# Designing a minibinder against a Saccharomycetales ribosomal protein/NADH dehydrogenase domain-containing protein

The target was a ribosomal protein/NADH dehydrogenase domain-containing protein from Saccharomycetales, and its sequence here may represent a single domain.

Target sequence: MIKDLAQALPRHNKLLRQITRLNIIAGTPETAFKFGPELKKLEVVIYSKNILAHGAGLKKFWKLNLPTLKFHNDDVDFVVTRVRPTKREDFDKIPLEVRLHQENGKMQKVDCTNKDNESILREVVEMMNAKLVAEKDIPTLYRYEHQKPVAEAEAEAL

Starting minibinder: MAKKISKKDKKLISEYEYLAMLMLEGASPEIIKAFKEFFRALRNGDFESANEVLRKIKKLVKKEDSEVKLLLKLVEHLFMIIASEYDGEEYFFN

All structures and outcomes below express how a computational model saw the interface, and none was measured in a laboratory.

## Helices 1 and 4

The first variant changed Leu70 to Glu in the binder's helix 4, and it was a poorer predicted binder than its parent, the starting design. The edit put a negative charge where a hydrophobic side chain had been. Neither design could be placed reliably on the target, so the decline could not be traced to a contact, and the parent was retained.

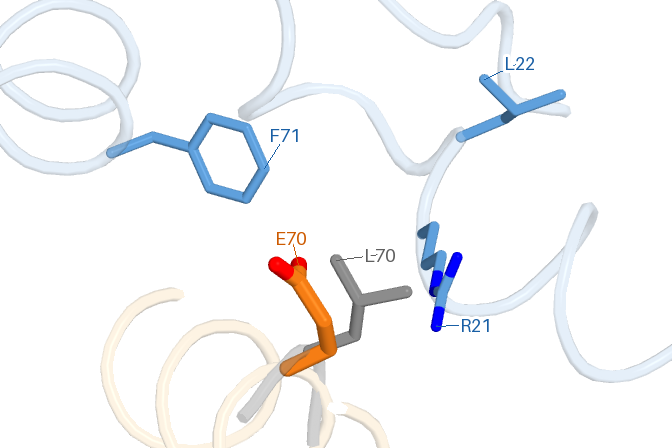
Binder Leu70 to Glu, with the old side chain in gray, the new one in orange and target residues Arg21, Leu22 and Phe71 in blue. In every panel, a dashed line is a polar contact in that particular model; a bond that most other predictions lack is treated as absent in the text.

Predicted affinity fell when Glu76, in the same helix, was changed to Lys. This reversed the charge, which can matter both for pairing with a target and for salt bridges along a helix. The binding arrangement was uncertain with either residue, leaving the cause open, and Glu76 stayed.

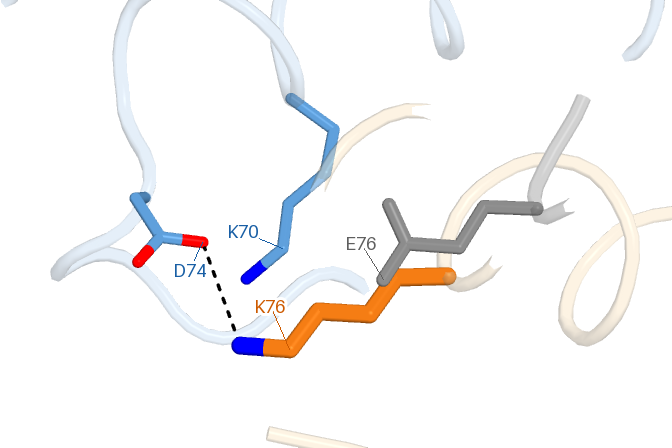
Binder Glu76 to Lys, shown with target Lys70 and Asp74.

In helix 1, the edit Leu12 to Ile was predicted to destabilize the complex and was dropped. Isoleucine is as large and as hydrophobic as leucine, but it branches next to the backbone and is somewhat less suited to a helix. Neither version had a well-defined position on the target.

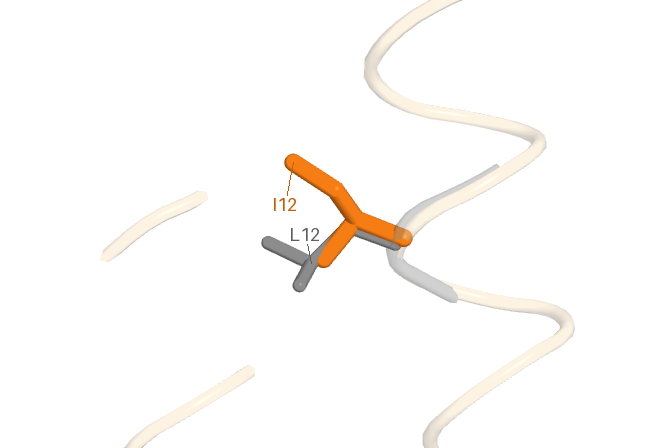
Binder Leu12 to Ile, with the old binder superimposed on the new pose and no target residue near enough to draw.

Changing Leu70 to Thr in helix 4 gave a poorer predicted binder, again without a dependable model of the complex. Both a charged and a small neutral replacement had now fared worse than leucine. A plausible inference was that the position benefited from hydrophobic bulk, and Leu70 was kept.

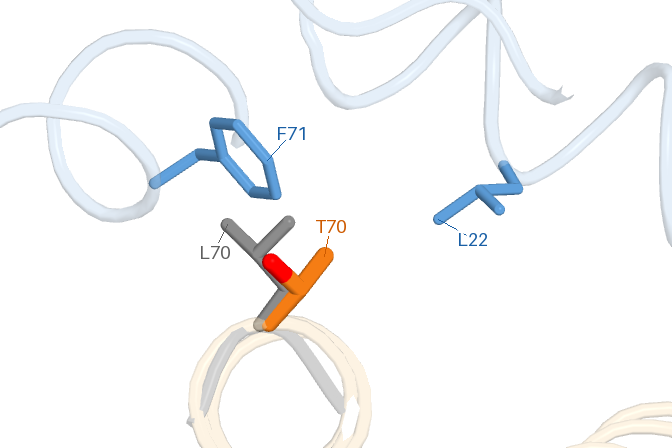
Binder Leu70 to Thr beside target Leu22 and Phe71, with the old binder overlaid on the new pose.

With Leu12 changed to Phe, predicted affinity fell. The binder's placement remained unresolved, so no contact accounted for this. Since isoleucine and phenylalanine are both hydrophobic, the preference for leucine, which stayed in helix 1, may have reflected its shape or its strong tendency to form helices.

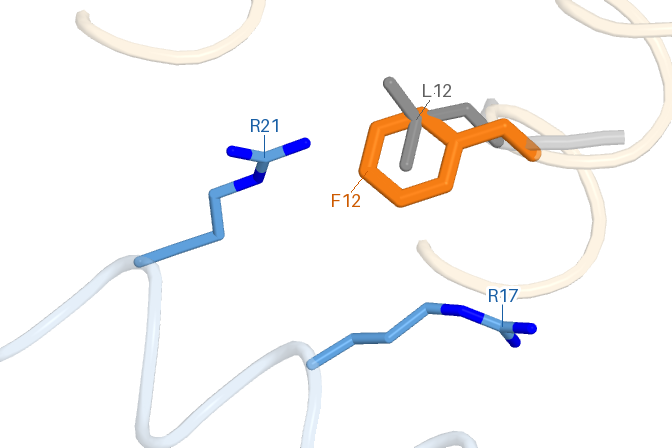
Binder Leu12 to Phe with target Arg17 and Arg21, after superposition of the old binder on the new pose.

## The C-terminal loop and the helices before it

The edit Glu90 to Lys, in the loop at the binder's C-terminal end, was predicted to destabilize the complex. It made an acidic stretch less negative, but neither parent nor variant docked convincingly enough to show whether that mattered to the target. The glutamate was retained.

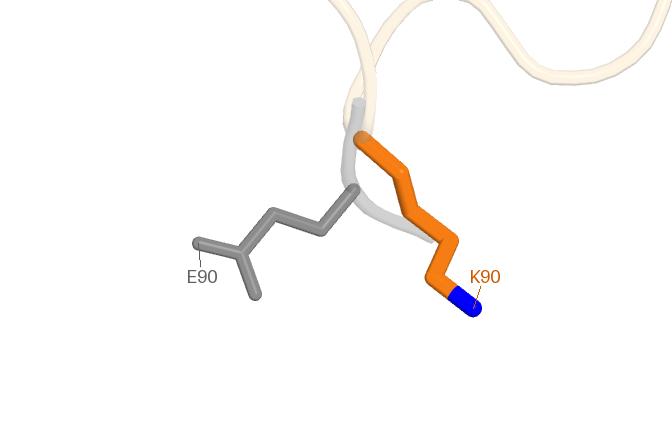
Binder Glu90 to Lys, with the old binder aligned to the new pose and no target residue within drawing range.

Replacing Leu74 with His in helix 4 produced a poorer predicted binder, which was set aside. A flexible hydrocarbon side chain had given way to a flat, polar ring that is costly to bury without a hydrogen-bond partner. That was only a possible explanation, because the interface was uncertain in both designs.

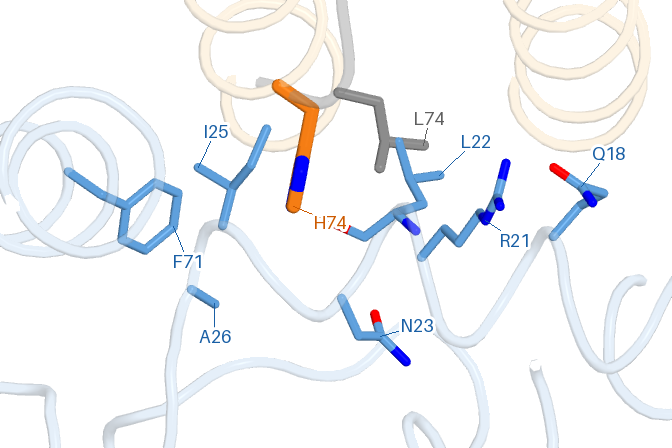
Binder Leu74 to His among target residues including Gln18, Arg21, Leu22, Ile25 and Phe71.

Predicted affinity was essentially unchanged by the edit Tyr91 to Gln in the terminal loop. Exchanging the aromatic ring for a flexible amide neither helped noticeably nor settled where the binder sat. The parent kept its tyrosine.

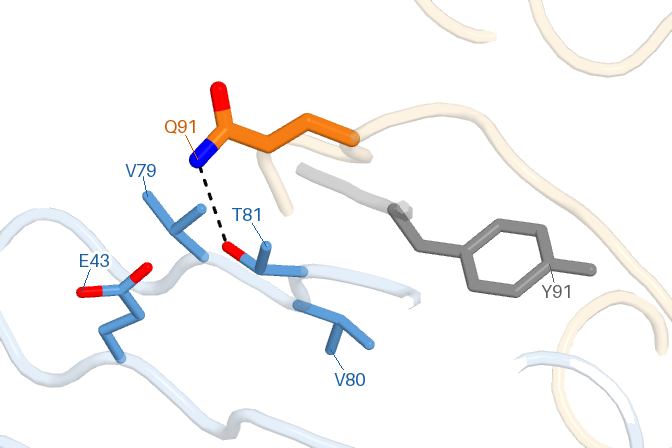
Binder Tyr91 to Gln with target Glu43, Val79, Val80 and Thr81, the old binder being overlaid on the new pose.

When Tyr16 in helix 1 was changed to Lys, predicted affinity fell. The edit removed a broad aromatic surface and added a positive charge. With no trustworthy contacts on either side of the comparison, the two effects could not be separated, and the lysine was not carried forward.

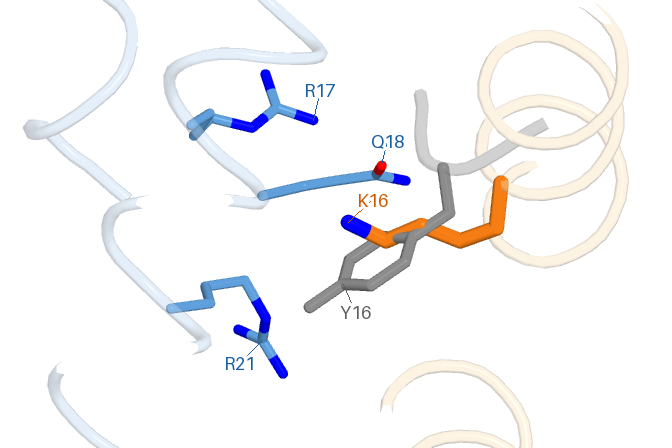
Binder Tyr16 to Lys, shown with target Arg17, Gln18 and Arg21.

The variant with Ser84 changed to Thr, near the end of helix 4, was a poorer predicted binder. Threonine preserves the hydroxyl group but adds a methyl close to the backbone. The models were too uncertain to reveal what this small addition did, and serine remained.

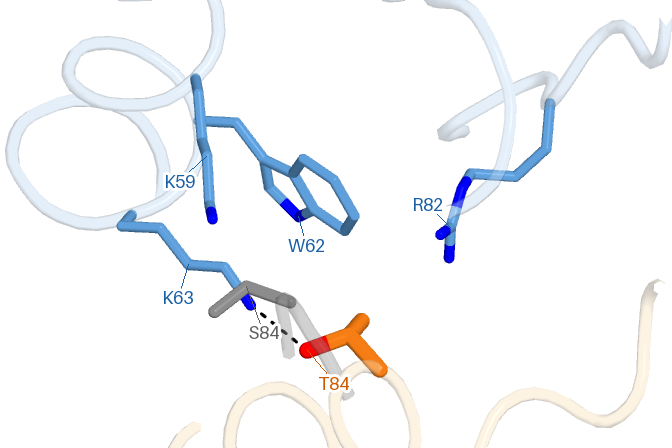
Binder Ser84 to Thr, shown with target Lys59, Trp62, Lys63 and Arg82.

Changing Lys8 to Phe, early in helix 1, was predicted to destabilize the complex. An added aromatic ring generally helps only when it has a surface to lie against. No reliable binding arrangement emerged to offer one, and the edit was discarded.

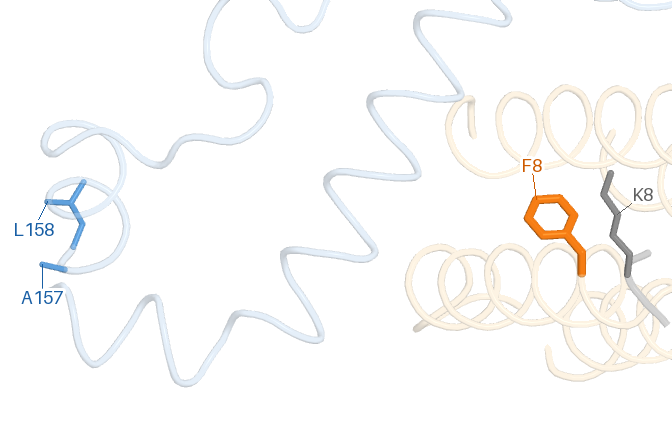
Binder Lys8 to Phe, shown with target Ala157 and Leu158.

In the terminal loop, the edit Glu89 to Gln lowered predicted affinity and was not kept. The two side chains are almost the same shape, so the lost negative charge was a plausible cause. The complex was still poorly defined, however, and no partner for that charge could be assigned.

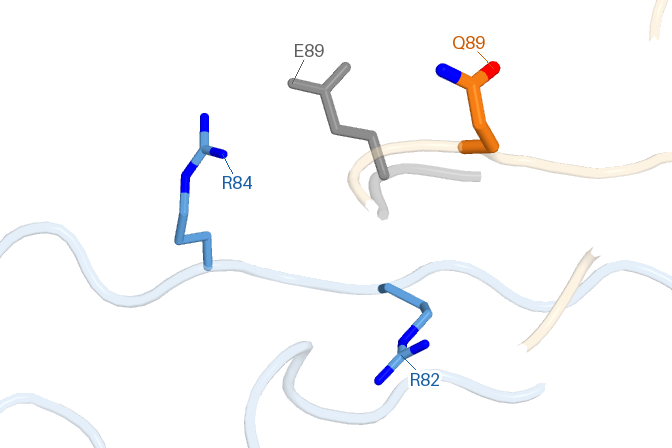
Binder Glu89 to Gln, shown with target Arg82 and Arg84.

## Binder positions facing the target's helices

The change of Met80 to His in helix 4 gave a poorer predicted binder. Methionine can bend to fit a nonpolar surface, whereas histidine is stiffer and more polar. Neither design had an interface clear enough to test this explanation, and the starting design remained the parent.

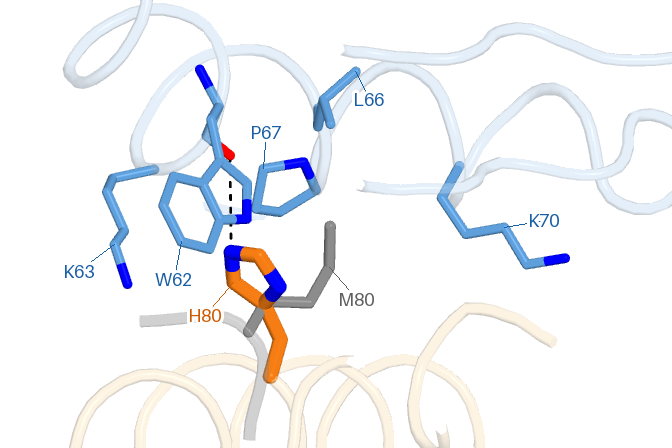
Binder Met80 to His with target Trp62, Lys63, Leu66, Pro67 and Lys70.

Predicted affinity rose when Leu19 in helix 1 was changed to Phe. Whereas the parent could not be placed with any assurance, the variant took up a defined position, with Phe19 resting against Lys14, Leu15 and Gln18 on a target helix. The broad ring probably covered the leucine and the hydrocarbon portions of its two polar neighbours better than the smaller side chain could. This variant became the parent.

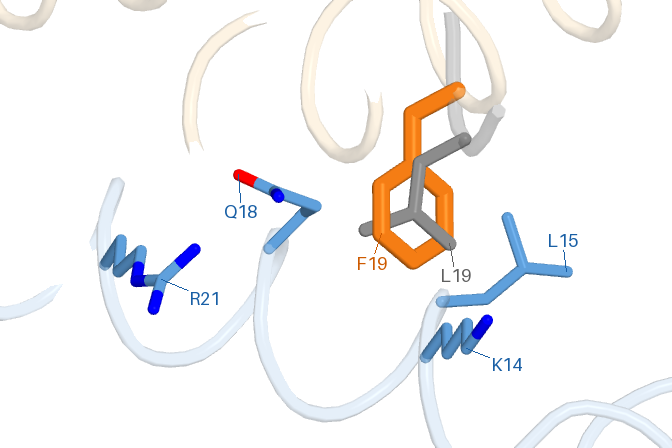
Binder Leu19 to Phe, shown with target Lys14, Leu15, Gln18 and Arg21.

The edit Ser84 to Thr was then made in the new parent, where it left predicted affinity about the same. Ser84 had lain against target Trp62 and Lys63 and made a backbone hydrogen bond to target Arg82. Thr84 preserved the Trp62 contact and that bond but no longer reached Lys63. Nearby, binder Glu85 lost its salt bridge to target Lys63, binder Tyr86 its backbone hydrogen bond to target Arg82, and binder Tyr91 its contact with target Val80.

That these losses cost so little suggested that they were peripheral interactions. Threonine had offered no advantage in either background, and Ser84 stayed.

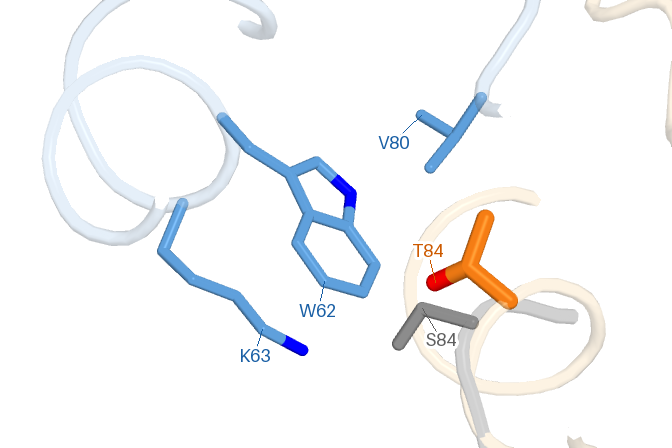
Binder Ser84 to Thr with target Trp62, Lys63 and Val80, the old binder being superimposed on the new pose.

Changing Tyr16 to Asp in helix 1 made a far better predicted binder. The tyrosine had simply leaned on target Arg21, while the aspartate formed a salt bridge with that arginine and a hydrogen bond to target Gln18. A short acidic side chain thus appeared to suit this polar, positively charged part of the target helix. The same reading fitted the earlier decline with lysine, which would have brought a like charge toward Arg21, although that variant had no reliable structure.

The binder also shifted on the target. Binder Tyr18 gained a hydrogen bond to target His12, binder Leu22 came against target Leu15, and binder Leu74 gained a backbone hydrogen bond to target Arg21. In exchange, binder Glu15 gave up its own salt bridge to Arg21, and binder Met80 and Ser84 lost their packing against target Leu66 and Lys63, respectively. The gain probably reflected this reseating as well as the aspartate's own bonds. The variant, carrying both Phe19 and Asp16, became the parent.

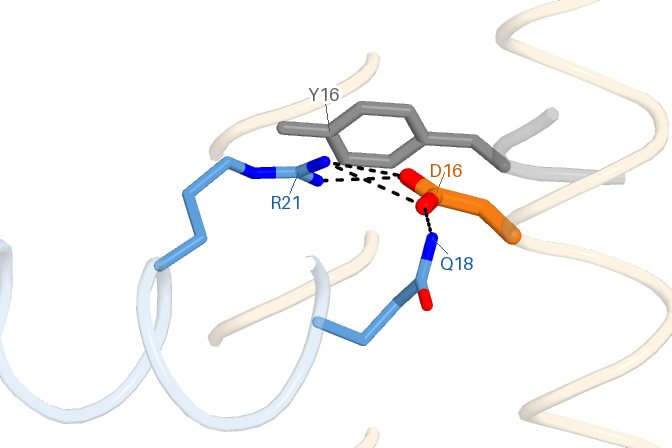
Binder Tyr16 to Asp, shown with target Gln18 and Arg21.

## Along helix 4

The edit His77 to Phe was predicted to destabilize the complex severely. His77 had hydrogen-bonded to target Arg21 while lying against that residue and target Ile25 and Pro67. Phenylalanine kept the nonpolar contacts with Ile25 and Pro67, but its ring has no nitrogen to accept a hydrogen bond, and all contact with Arg21 disappeared.

Other interactions went too: the hydrogen bonds from binder Tyr18 to target His12 and from binder Lys73 to the backbone of target Phe71, and the contact of binder Leu74 with target Gln18. New packing of binder Glu67, Lys73 and Ile81 against target Ile2, Ile25 and Leu158, respectively, did not compensate. The site seemed to need a ring that could both pack and bond to the arginine, and His77 was retained.

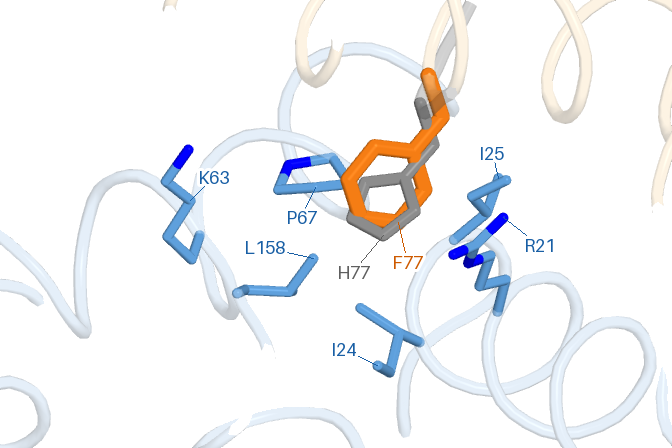
Binder His77 to Phe with target residues including Arg21, Ile24, Ile25 and Pro67.

With Ser66 changed to Gln, predicted affinity held roughly steady. Neither side chain made lasting contact with the target, so the longer amide apparently had nothing to engage. The hydrogen bond between binder Tyr18 and target His12 was absent here too, suggesting that its loss alone did not explain the large decline with Phe77. The parent was kept.

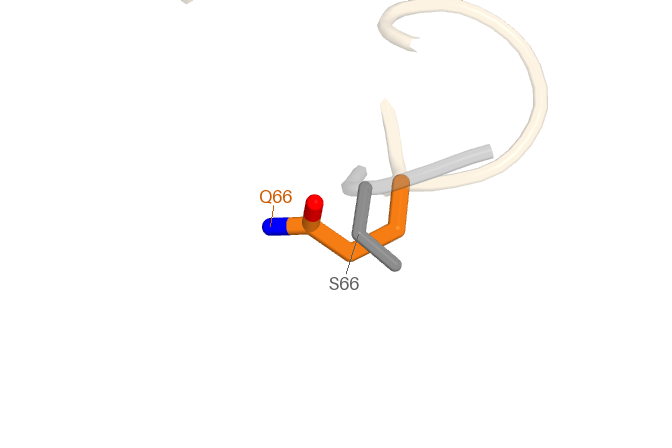
Binder Ser66 to Gln, with no target residue close enough to be drawn.

## The interface as a whole

The best design differed from the start by two edits, Leu19 to Phe and Tyr16 to Asp. It was a far better predicted binder, and its interface was modelled with confidence.

Final minibinder: MAKKISKKDKKLISEDEYFAMLMLEGASPEIIKAFKEFFRALRNGDFESANEVLRKIKKLVKKEDSEVKLLLKLVEHLFMIIASEYDGEEYFFN

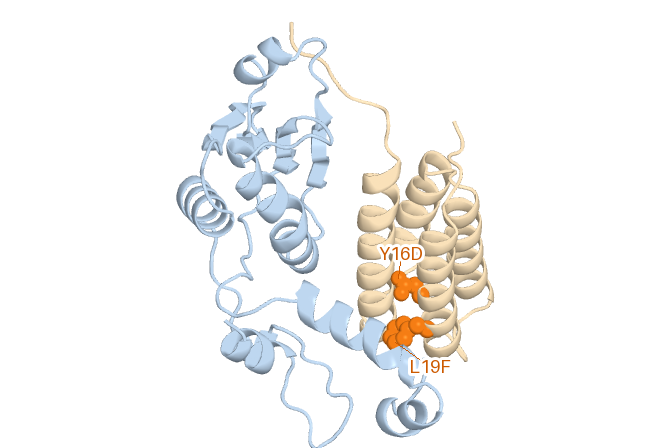
The whole final complex, with the target in pale blue, the binder in pale orange and the side chains that differ from the start as orange spheres.

The predictions favored a binder that engaged target Arg21 from both helix 1 and helix 4. Position 16 was best served by a short acidic side chain, pairing with Arg21 and hydrogen-bonding to target Gln18, and position 77 by a polar ring that could bond to Arg21 while covering target Ile25 and Pro67. Position 19 favored an aromatic ring, which in the final model lay across target Leu15, Gln18 and Ile19. Binder Tyr18 and Leu22 extended this patch over target His12 and Leu15, and binder Glu15 paired with target Arg17, though these positions were never varied.

Along helix 4, the predictions favored nonpolar side chains at Leu70, against target Phe71, at Leu74, against target Gln18, Arg21 and Leu22, and at Met80, against target Pro67. Polar replacements at these positions all lowered predicted affinity, but in poorly defined complexes, so their link to these contacts was an inference. Binder Lys73 added a salt bridge to target Asp74, and a small serine sufficed at position 84 beside target Trp62, Lys63 and Arg82. Binder Lys58 lay close to the like-charged target Lys70, a possible weakness that went untested.

Above all, the predictions argued against a purely hydrophobic ring at position 77. More tentatively, they disfavored lysine at position 16, polar residues on the nonpolar face of helix 4, replacement of Lys8 or Leu12, and loss of the negative charges at binder positions 76, 89 and 90.